The target was the Transposase IS30-like HTH domain-containing protein from Bacillota, possibly represented here by a single domain. Its binding site combined the surfaces of helices with a short connecting loop and a longer loop bearing aromatic side chains.

Target sequence: MGQKLRYLGPEDRATIERLHNDRAPVALIAEKIGVHPATIYRELRNGYTGAVDKYGFRVYSAKVAQITAERNFQKSRGKRQAAL

Starting binder, a nanobody (VHH): EVQLVESGGGVVQPGGSLRLSCAASGFTPKPDTRYWYRQAAGIERELIASISTSGTALYVKSVKGRFTISRDNSENTMYLQMNSLRAEDTGLYYCAKLRPDGGPDYDNDDPANYYWGQGTLVTVSS

Structure prediction before any mutation:
Amino acid sequence: MGQKLRYLGPEDRATIERLHNDRAPVALIAEKIGVHPATIYRELRNGYTGAVDKYGFRVYSAKVAQITAERNFQKSRGKRQAAL
Amino acid sequence: EVQLVESGGGVVQPGGSLRLSCAASGFTPKPDTRYWYRQAAGIERELIASISTSGTALYVKSVKGRFTISRDNSENTMYLQMNSLRAEDTGLYYCAKLRPDGGPDYDNDDPANYYWGQGTLVTVSS
């Protein structure tokens, strides 16, 4: 059993949503959560709703991010089954 | 249009303290998160702290425990209390606020996305 990966859970996503809504920089969000900044960039992209507020900021939703992460996991499993 | 003016910089010995202020004027709609950056000679600007409209403070590792960001919304002013100063803290300190028409959130370090002050110089030397 290899080293356990750091997964973002529901509490992490709620914290990301709150800090993103406060316009906290990615570097500071990553420090707060305890992950590399690249993980936060990827998470934000996965959770963007497609909406942009009147100030030009993309809207992030922890719920959307959870759904996207689950969908990507299923695609990865499906690809492994179909490959080879 | 937002204008930001820093003050409180100066010369201090290692281990000393300084308190910086950043007064904002103009329209500052929510979310009104503000930032401190610093820049040493020959180095790119470095984000050091942020504070949300409601007062939630975040710090980079190098200043956590030594610096305290705060704000007084009735005076539209942000502060940085700097304690236990070290030589590597020497630099030009800028306050910043995101522009309302800034770019995507995941590129928060792009200077074009911010209003900037002119900076206040902090020198830590014996």

On the target, the short loop comprised R23, A24 and P25, flanked by helical residues such as L19, D22 and L28. The longer loop included V52, Y55, G56 and F57. Residues are numbered sequentially along each chain, without an antibody numbering scheme. All structures and binding effects came from computational prediction, and none was measured. Each variant was compared with its parent sequence, the best binder up to that point.

## Variant 1: K30G

K30, in CDR1 of the binder, only grazed target Y55. Replacing it with glycine improved predicted binding, and the variant became the parent sequence. G30 was just as marginal at the interface, so the contacts did not explain the gain.

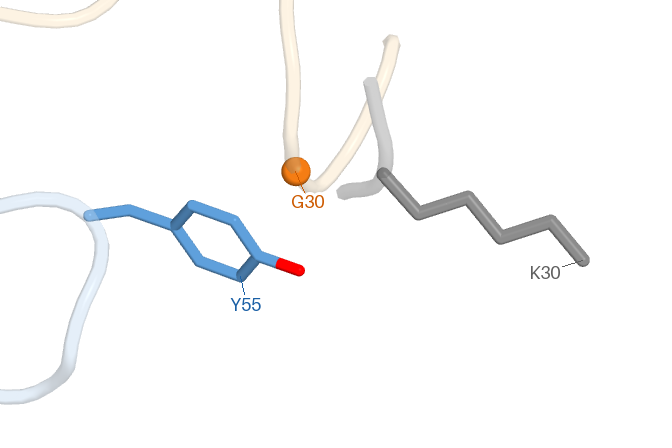
K30G beside target Y55, with the old side chain in gray, the new residue in orange and the target in blue. Dashes in these pictures mark polar contacts in a single prediction; the text counts only contacts that most of the models share.

## Variant 2: Y35E, Y106F and N108I

In the parent sequence, Y35 of CDR1 hydrogen-bonded to the backbone of target R23 and lay against P25, while Y106 and N108 of CDR3 had no persistent contacts. With all three replaced, computed binding went up, and the set was carried forward.

E35 only brushed target P25, which binder S50 now touched. F106 met target F57, and I108 met target R23. Added nonpolar contact may have helped, but this comparison could not apportion the credit.

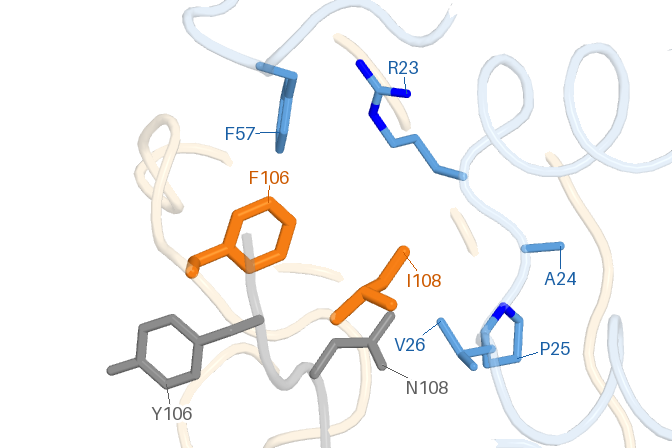
Y106F and N108I near target R23, A24, P25, V26 and F57, with the old binder superimposed on the new pose.

## Variant 3: G30R

Arginine replaced G30, which lay at the fringe of target Y55. Predicted binding was essentially unchanged, and glycine was kept. R30 rested against Y55, and binder D107 and I108 gained contacts with target Y41 and V26, respectively. Additional contacts evidently did not guarantee an advantage.

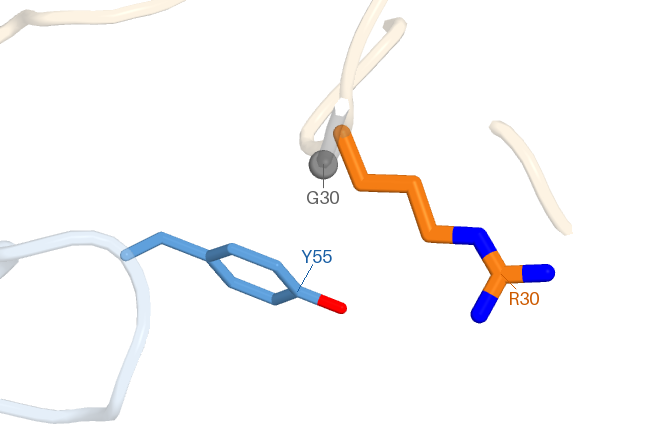
G30R beside target Y55.

## Variant 4: S50I

The small CDR2 residue S50, which sat against target P25, was changed to isoleucine. Predicted affinity was far lower, and serine stayed. The variant could not be placed reliably on the target, so its contacts were unknown. A branched side chain may have been too bulky here.

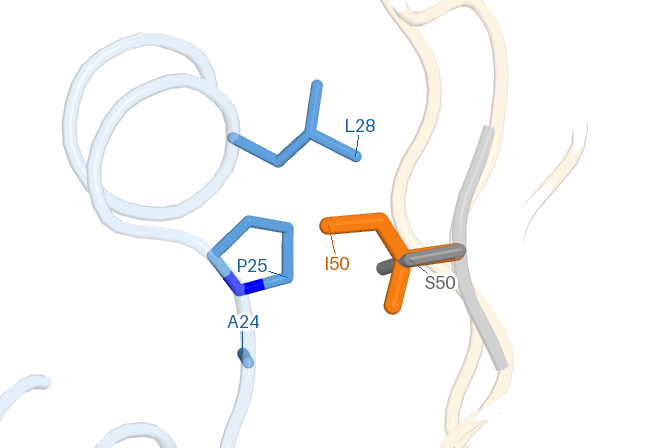
S50I near target A24, P25 and L28, with the variant superimposed on the earlier pose.

## Variant 5: F106Y

F106, in contact with target F57, was returned to tyrosine. This variant was inferior by the score and was set aside. Y106 still touched F57, so no lost contact accounted for the result. The added hydroxyl may have been costly to remove from water.

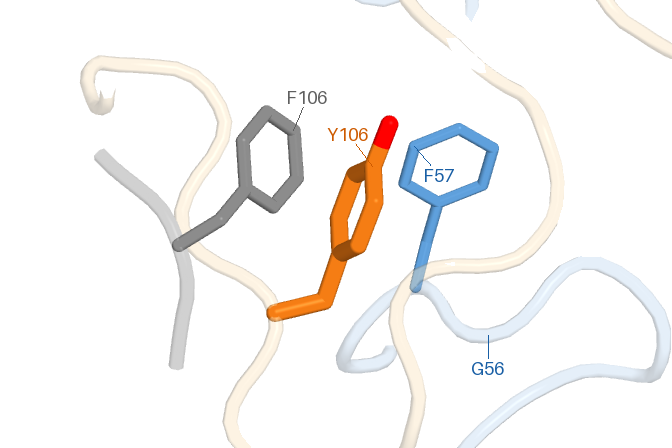
F106Y beside target G56 and F57.

## Variant 6: D101G

Glycine replaced D101, a CDR3 residue with no lasting target contact. The replacement was predicted to stabilize the complex and was retained.

Binder G101 and G102 formed backbone-to-backbone hydrogen bonds with target Y55 and G56, respectively. Binder L98 and I108 gained contact with target F57, although P104 lost its backbone hydrogen bond to target R58. Glycine adopts conformations that other residues disfavor, which probably let the two main chains pair.

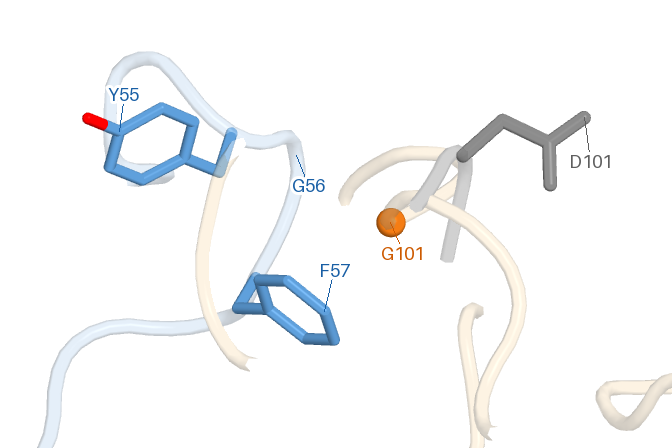
D101G near target Y55, G56 and F57, with the old binder superimposed on the new pose.

## Variant 7: P31Q, S50Y and F106V

Before these replacements, P31 of CDR1 touched target R23, Y55 and F57, S50 touched target P25, and F106 touched target F57. Computed binding went down sharply, and none was kept.

Q31 retained only Y55, while V106 still reached F57. Y50 spread over target R23, A24, P25 and L28 and hydrogen-bonded to the D22 backbone, a bond that binder T33 lost. Binder G102 and G103 lost their backbone bonds to target G56, though D105 gained a salt bridge with target R58. The hydrogen-bond losses plausibly mattered, but no single replacement could be blamed.

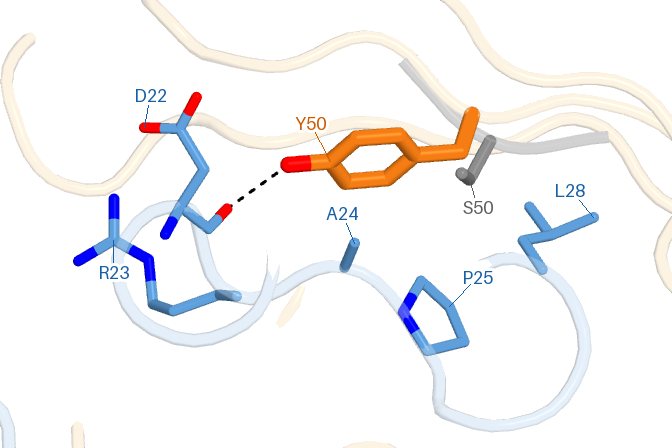
S50Y among target D22, R23, A24, P25 and L28.

## Variant 8: L98I, I108R and D109G

Within CDR3, L98 and I108 both contacted target R23 and F57, and D109 touched target V26 and hydrogen-bonded to its backbone. Replacing the three reduced predicted binding, so the parent sequence stood.

I98 kept only F57, R108 skimmed target Y41, and G109 had no stable partner. Binder G102 lost its bond to target G56, and P104 shifted from target V52 to R58. The loop apparently fitted less well, although the individual effects were unresolved.

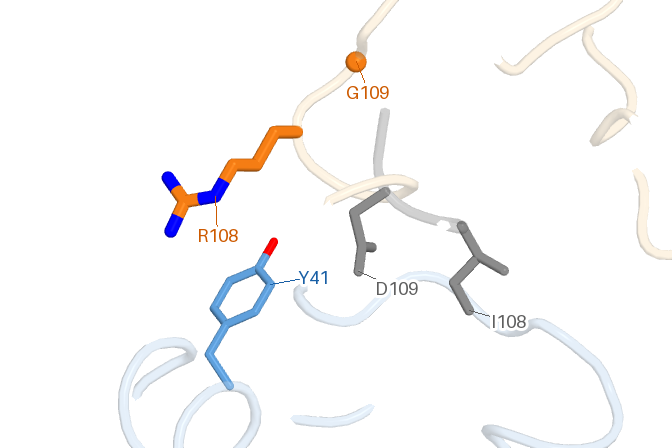
I108R and D109G near target Y41, with the old binder superimposed on the new pose.

## Variant 9: I108P

I108, lying against target R23 and F57, was replaced with proline. Predicted affinity was higher, and P108 entered the parent sequence.

Proline made no consistent target contact. Binder D109 let go of target V26, and binder P31 exchanged target F57 for D22. These changes offered no clear explanation, but proline may have restrained CDR3 in a suitable shape.

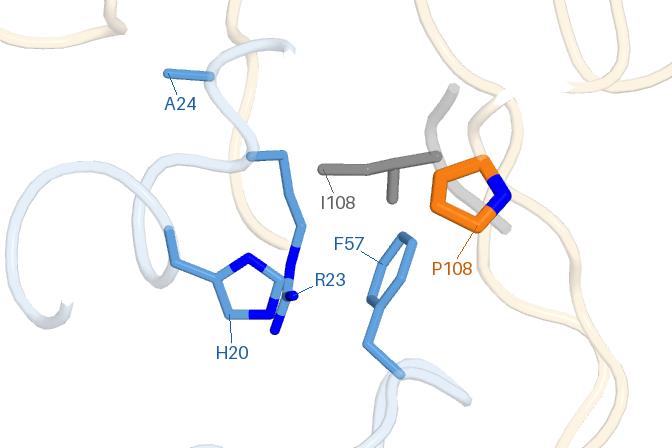
I108P near target H20, R23, A24 and F57.

## Variant 10: E35Y

E35, now resting on target P25, was returned to tyrosine. The reversion was predicted to destabilize the complex and was dropped.

Y35 touched P25 and regained its hydrogen bond to the target R23 backbone, and binder K64 formed a salt bridge with target E31. Binder P31, however, lost target D22. The larger ring may have altered how the binder sat over the short loop.

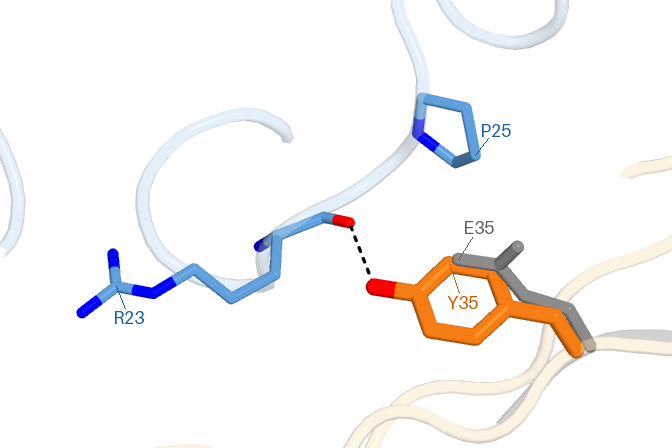
E35Y beside target R23 and P25.

## Variant 11: P100W

Tryptophan replaced P100 of CDR3, which made only glancing contact with target Y55 and F57. Computed binding went down, and proline remained.

W100 engaged those rings no better. Binder L98 lost target F57, while T33 gained contact with target R23 and P104 a backbone hydrogen bond to target R58. Proline's value probably lay in shaping the loop.

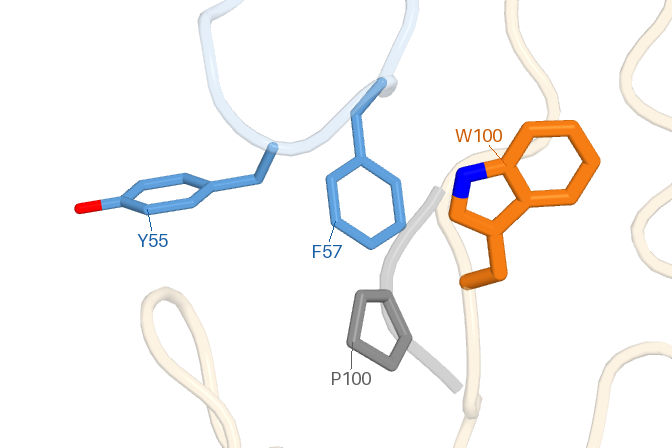
P100W beside target Y55 and F57.

## Variant 12: G101S

G101, whose backbone paired with that of target Y55, was changed to serine. Predicted binding was reduced, and the replacement was discarded.

S101 instead hydrogen-bonded to the backbone of target G56 and touched G56 and F57. Binder G103 lost its bond to G56, and P104 left target V52. New polar links from binder P104 and D105 to target R58 apparently did not compensate for the disturbed pairing.

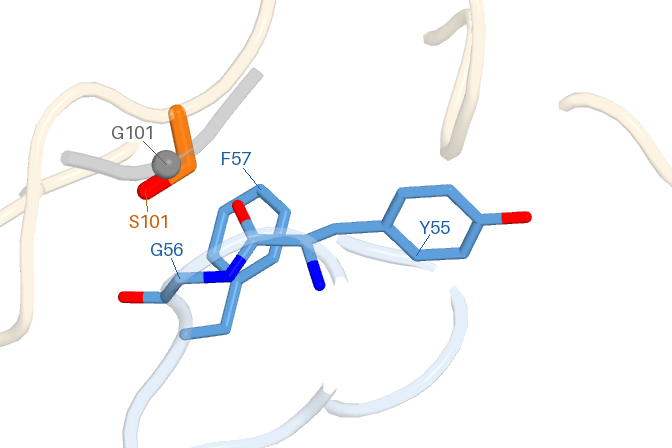
G101S beside target Y55, G56 and F57.

## Variant 13: G101E

Glutamate was placed at the same position, the backbone partner of target Y55. The variant was inferior by the score, leaving glycine in place.

E101 held no regular contact. Binder L98 and P104 lost target F57 and V52, respectively, although T33 reached target R23 and D105 formed a salt bridge with target R58. Aspartate, serine and glutamate all ranked below glycine, suggesting that a side chain hindered the fit here.

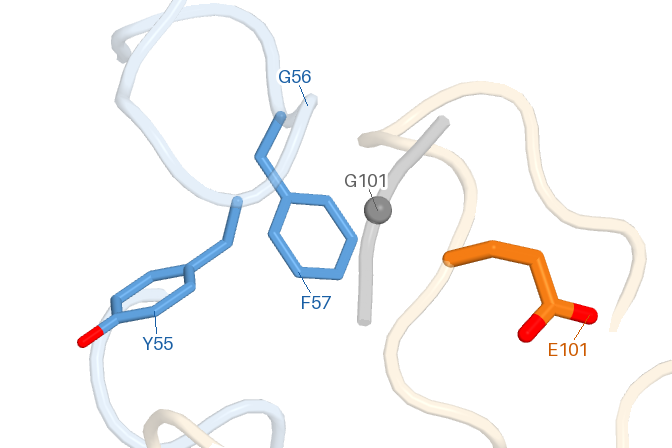
G101E near target Y55, G56 and F57.

## Variant 14: F106W

The ring of F106, which leaned on target F57, was enlarged to that of tryptophan. Predicted affinity was lower, and phenylalanine was retained. W106 preserved the contact, leaving the cause uncertain, though the indole may have matched the available space less well.

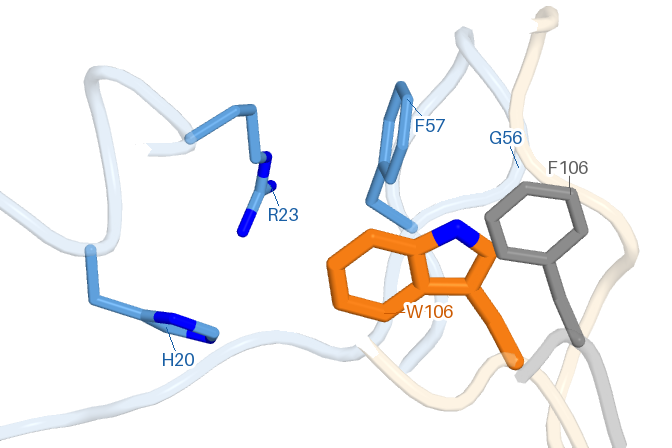
F106W among target H20, R23, G56 and F57.

## Variant 15: S50W

Tryptophan replaced S50 at its contact with target P25. Computed binding went down, and the parent sequence was kept.

W50 covered target L19, D22, R23, A24, P25 and L28, and binder K61 and P104 gained contacts with target E31 and R58, respectively. Yet binder P31 and T33 both lost target D22, and E35 lost target P25. The large ring seemed to make its contacts at the expense of CDR1.

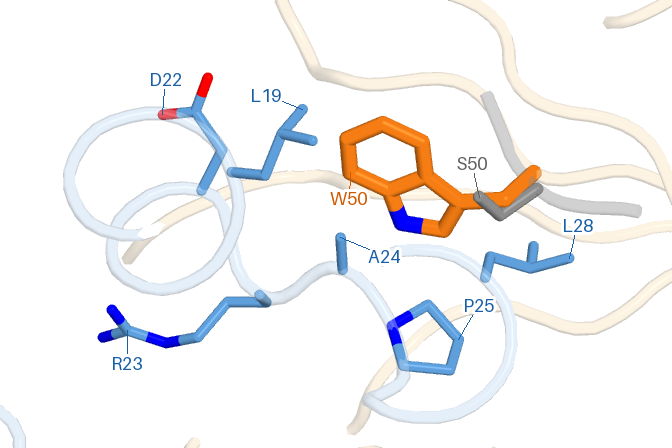
S50W among target L19, D22, R23, A24, P25 and L28.

## Variant 16: F106G

Replacing F106 with glycine removed the ring that met target F57. Predicted binding was greatly reduced, and the variant was rejected.

G106 made no sustained contact, and binder G101 and G103 lost their backbone bonds to target Y55 and G56. Binder P104 moved from target V52 to V26 and L44, while T33 gained target R23. The phenyl ring therefore appeared to anchor the surrounding loop.

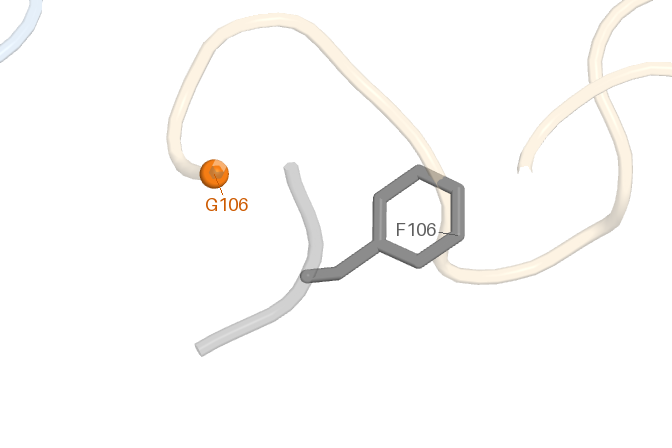
F106G with the old binder superimposed on the new pose and no target residue close enough to be drawn.

## Variant 17: Y59V

Valine replaced Y59 of CDR2, which only lightly touched target L28 and E31. The change was predicted to destabilize the complex severely and was not adopted. No reliable binding geometry emerged. The sparse original contacts did not explain so large an effect, but tyrosine may have supported the binder's own structure.

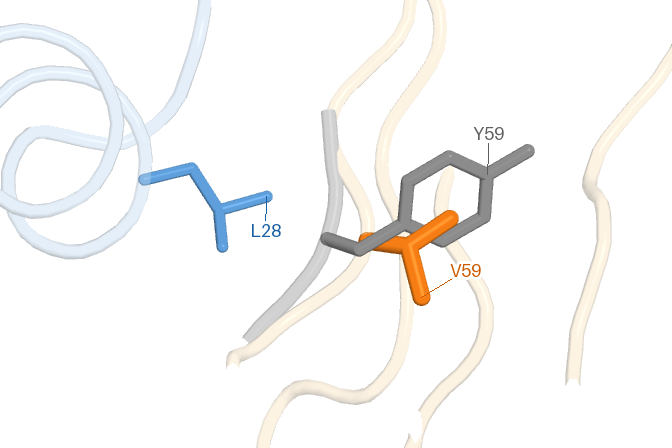
Y59V near target L28, with the variant superimposed on the earlier pose.

## What the predictions favored

The best design was variant 9, carrying K30G, Y35E, D101G, Y106F and N108P relative to the start. Its predicted binding was much improved, and its interface was modelled with moderate confidence.

Final sequence: EVQLVESGGGVVQPGGSLRLSCAASGFTPGPDTREWYRQAAGIERELIASISTSGTALYVKSVKGRFTISRDNSENTMYLQMNSLRAEDTGLYYCAKLRPGGGPDFDPDDPANYYWGQGTLVTVSS

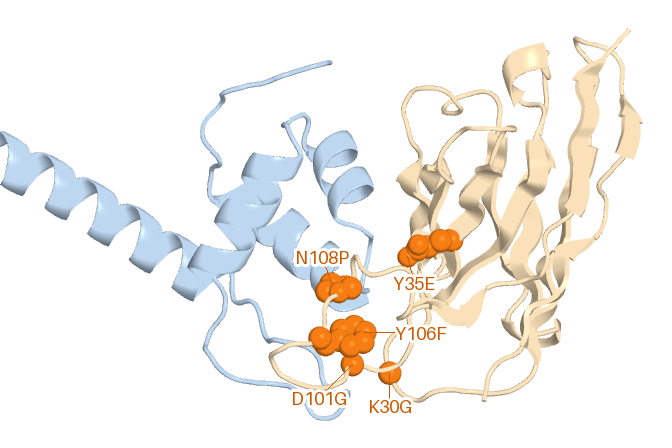
The final complex, with the target in pale blue, the binder in pale orange and side chains that differ from the start as orange spheres.

Around the target's short loop, the predictions favored a small serine at binder position 50 and glutamate over tyrosine at 35, both against target P25. Binder P31 touched target D22, R23 and Y55, and T33 hydrogen-bonded to the D22 backbone. Binder L47 and L58 supplied nonpolar contact around target L28, and D109 hydrogen-bonded to target Y41, although none of these five was varied alone.

At the longer loop, they favored glycine at 101, with binder G101 and G103 pairing with the backbone of target Y55 and G56. Phenylalanine was preferred at 106, joining binder L98 against target F57. Prolines at 100 and 108 and tyrosine at 59 were favored despite little direct contact, while position 30 accepted glycine or arginine about equally.

The changes to avoid, by these predictions, were bulk at 50, a side chain at 101, loss of the tyrosine at 59, and removal, enlargement or hydroxylation of the ring at 106. Preserving the backbone hydrogen bonds and the apparent shape of CDR3 counted for more than adding contacts.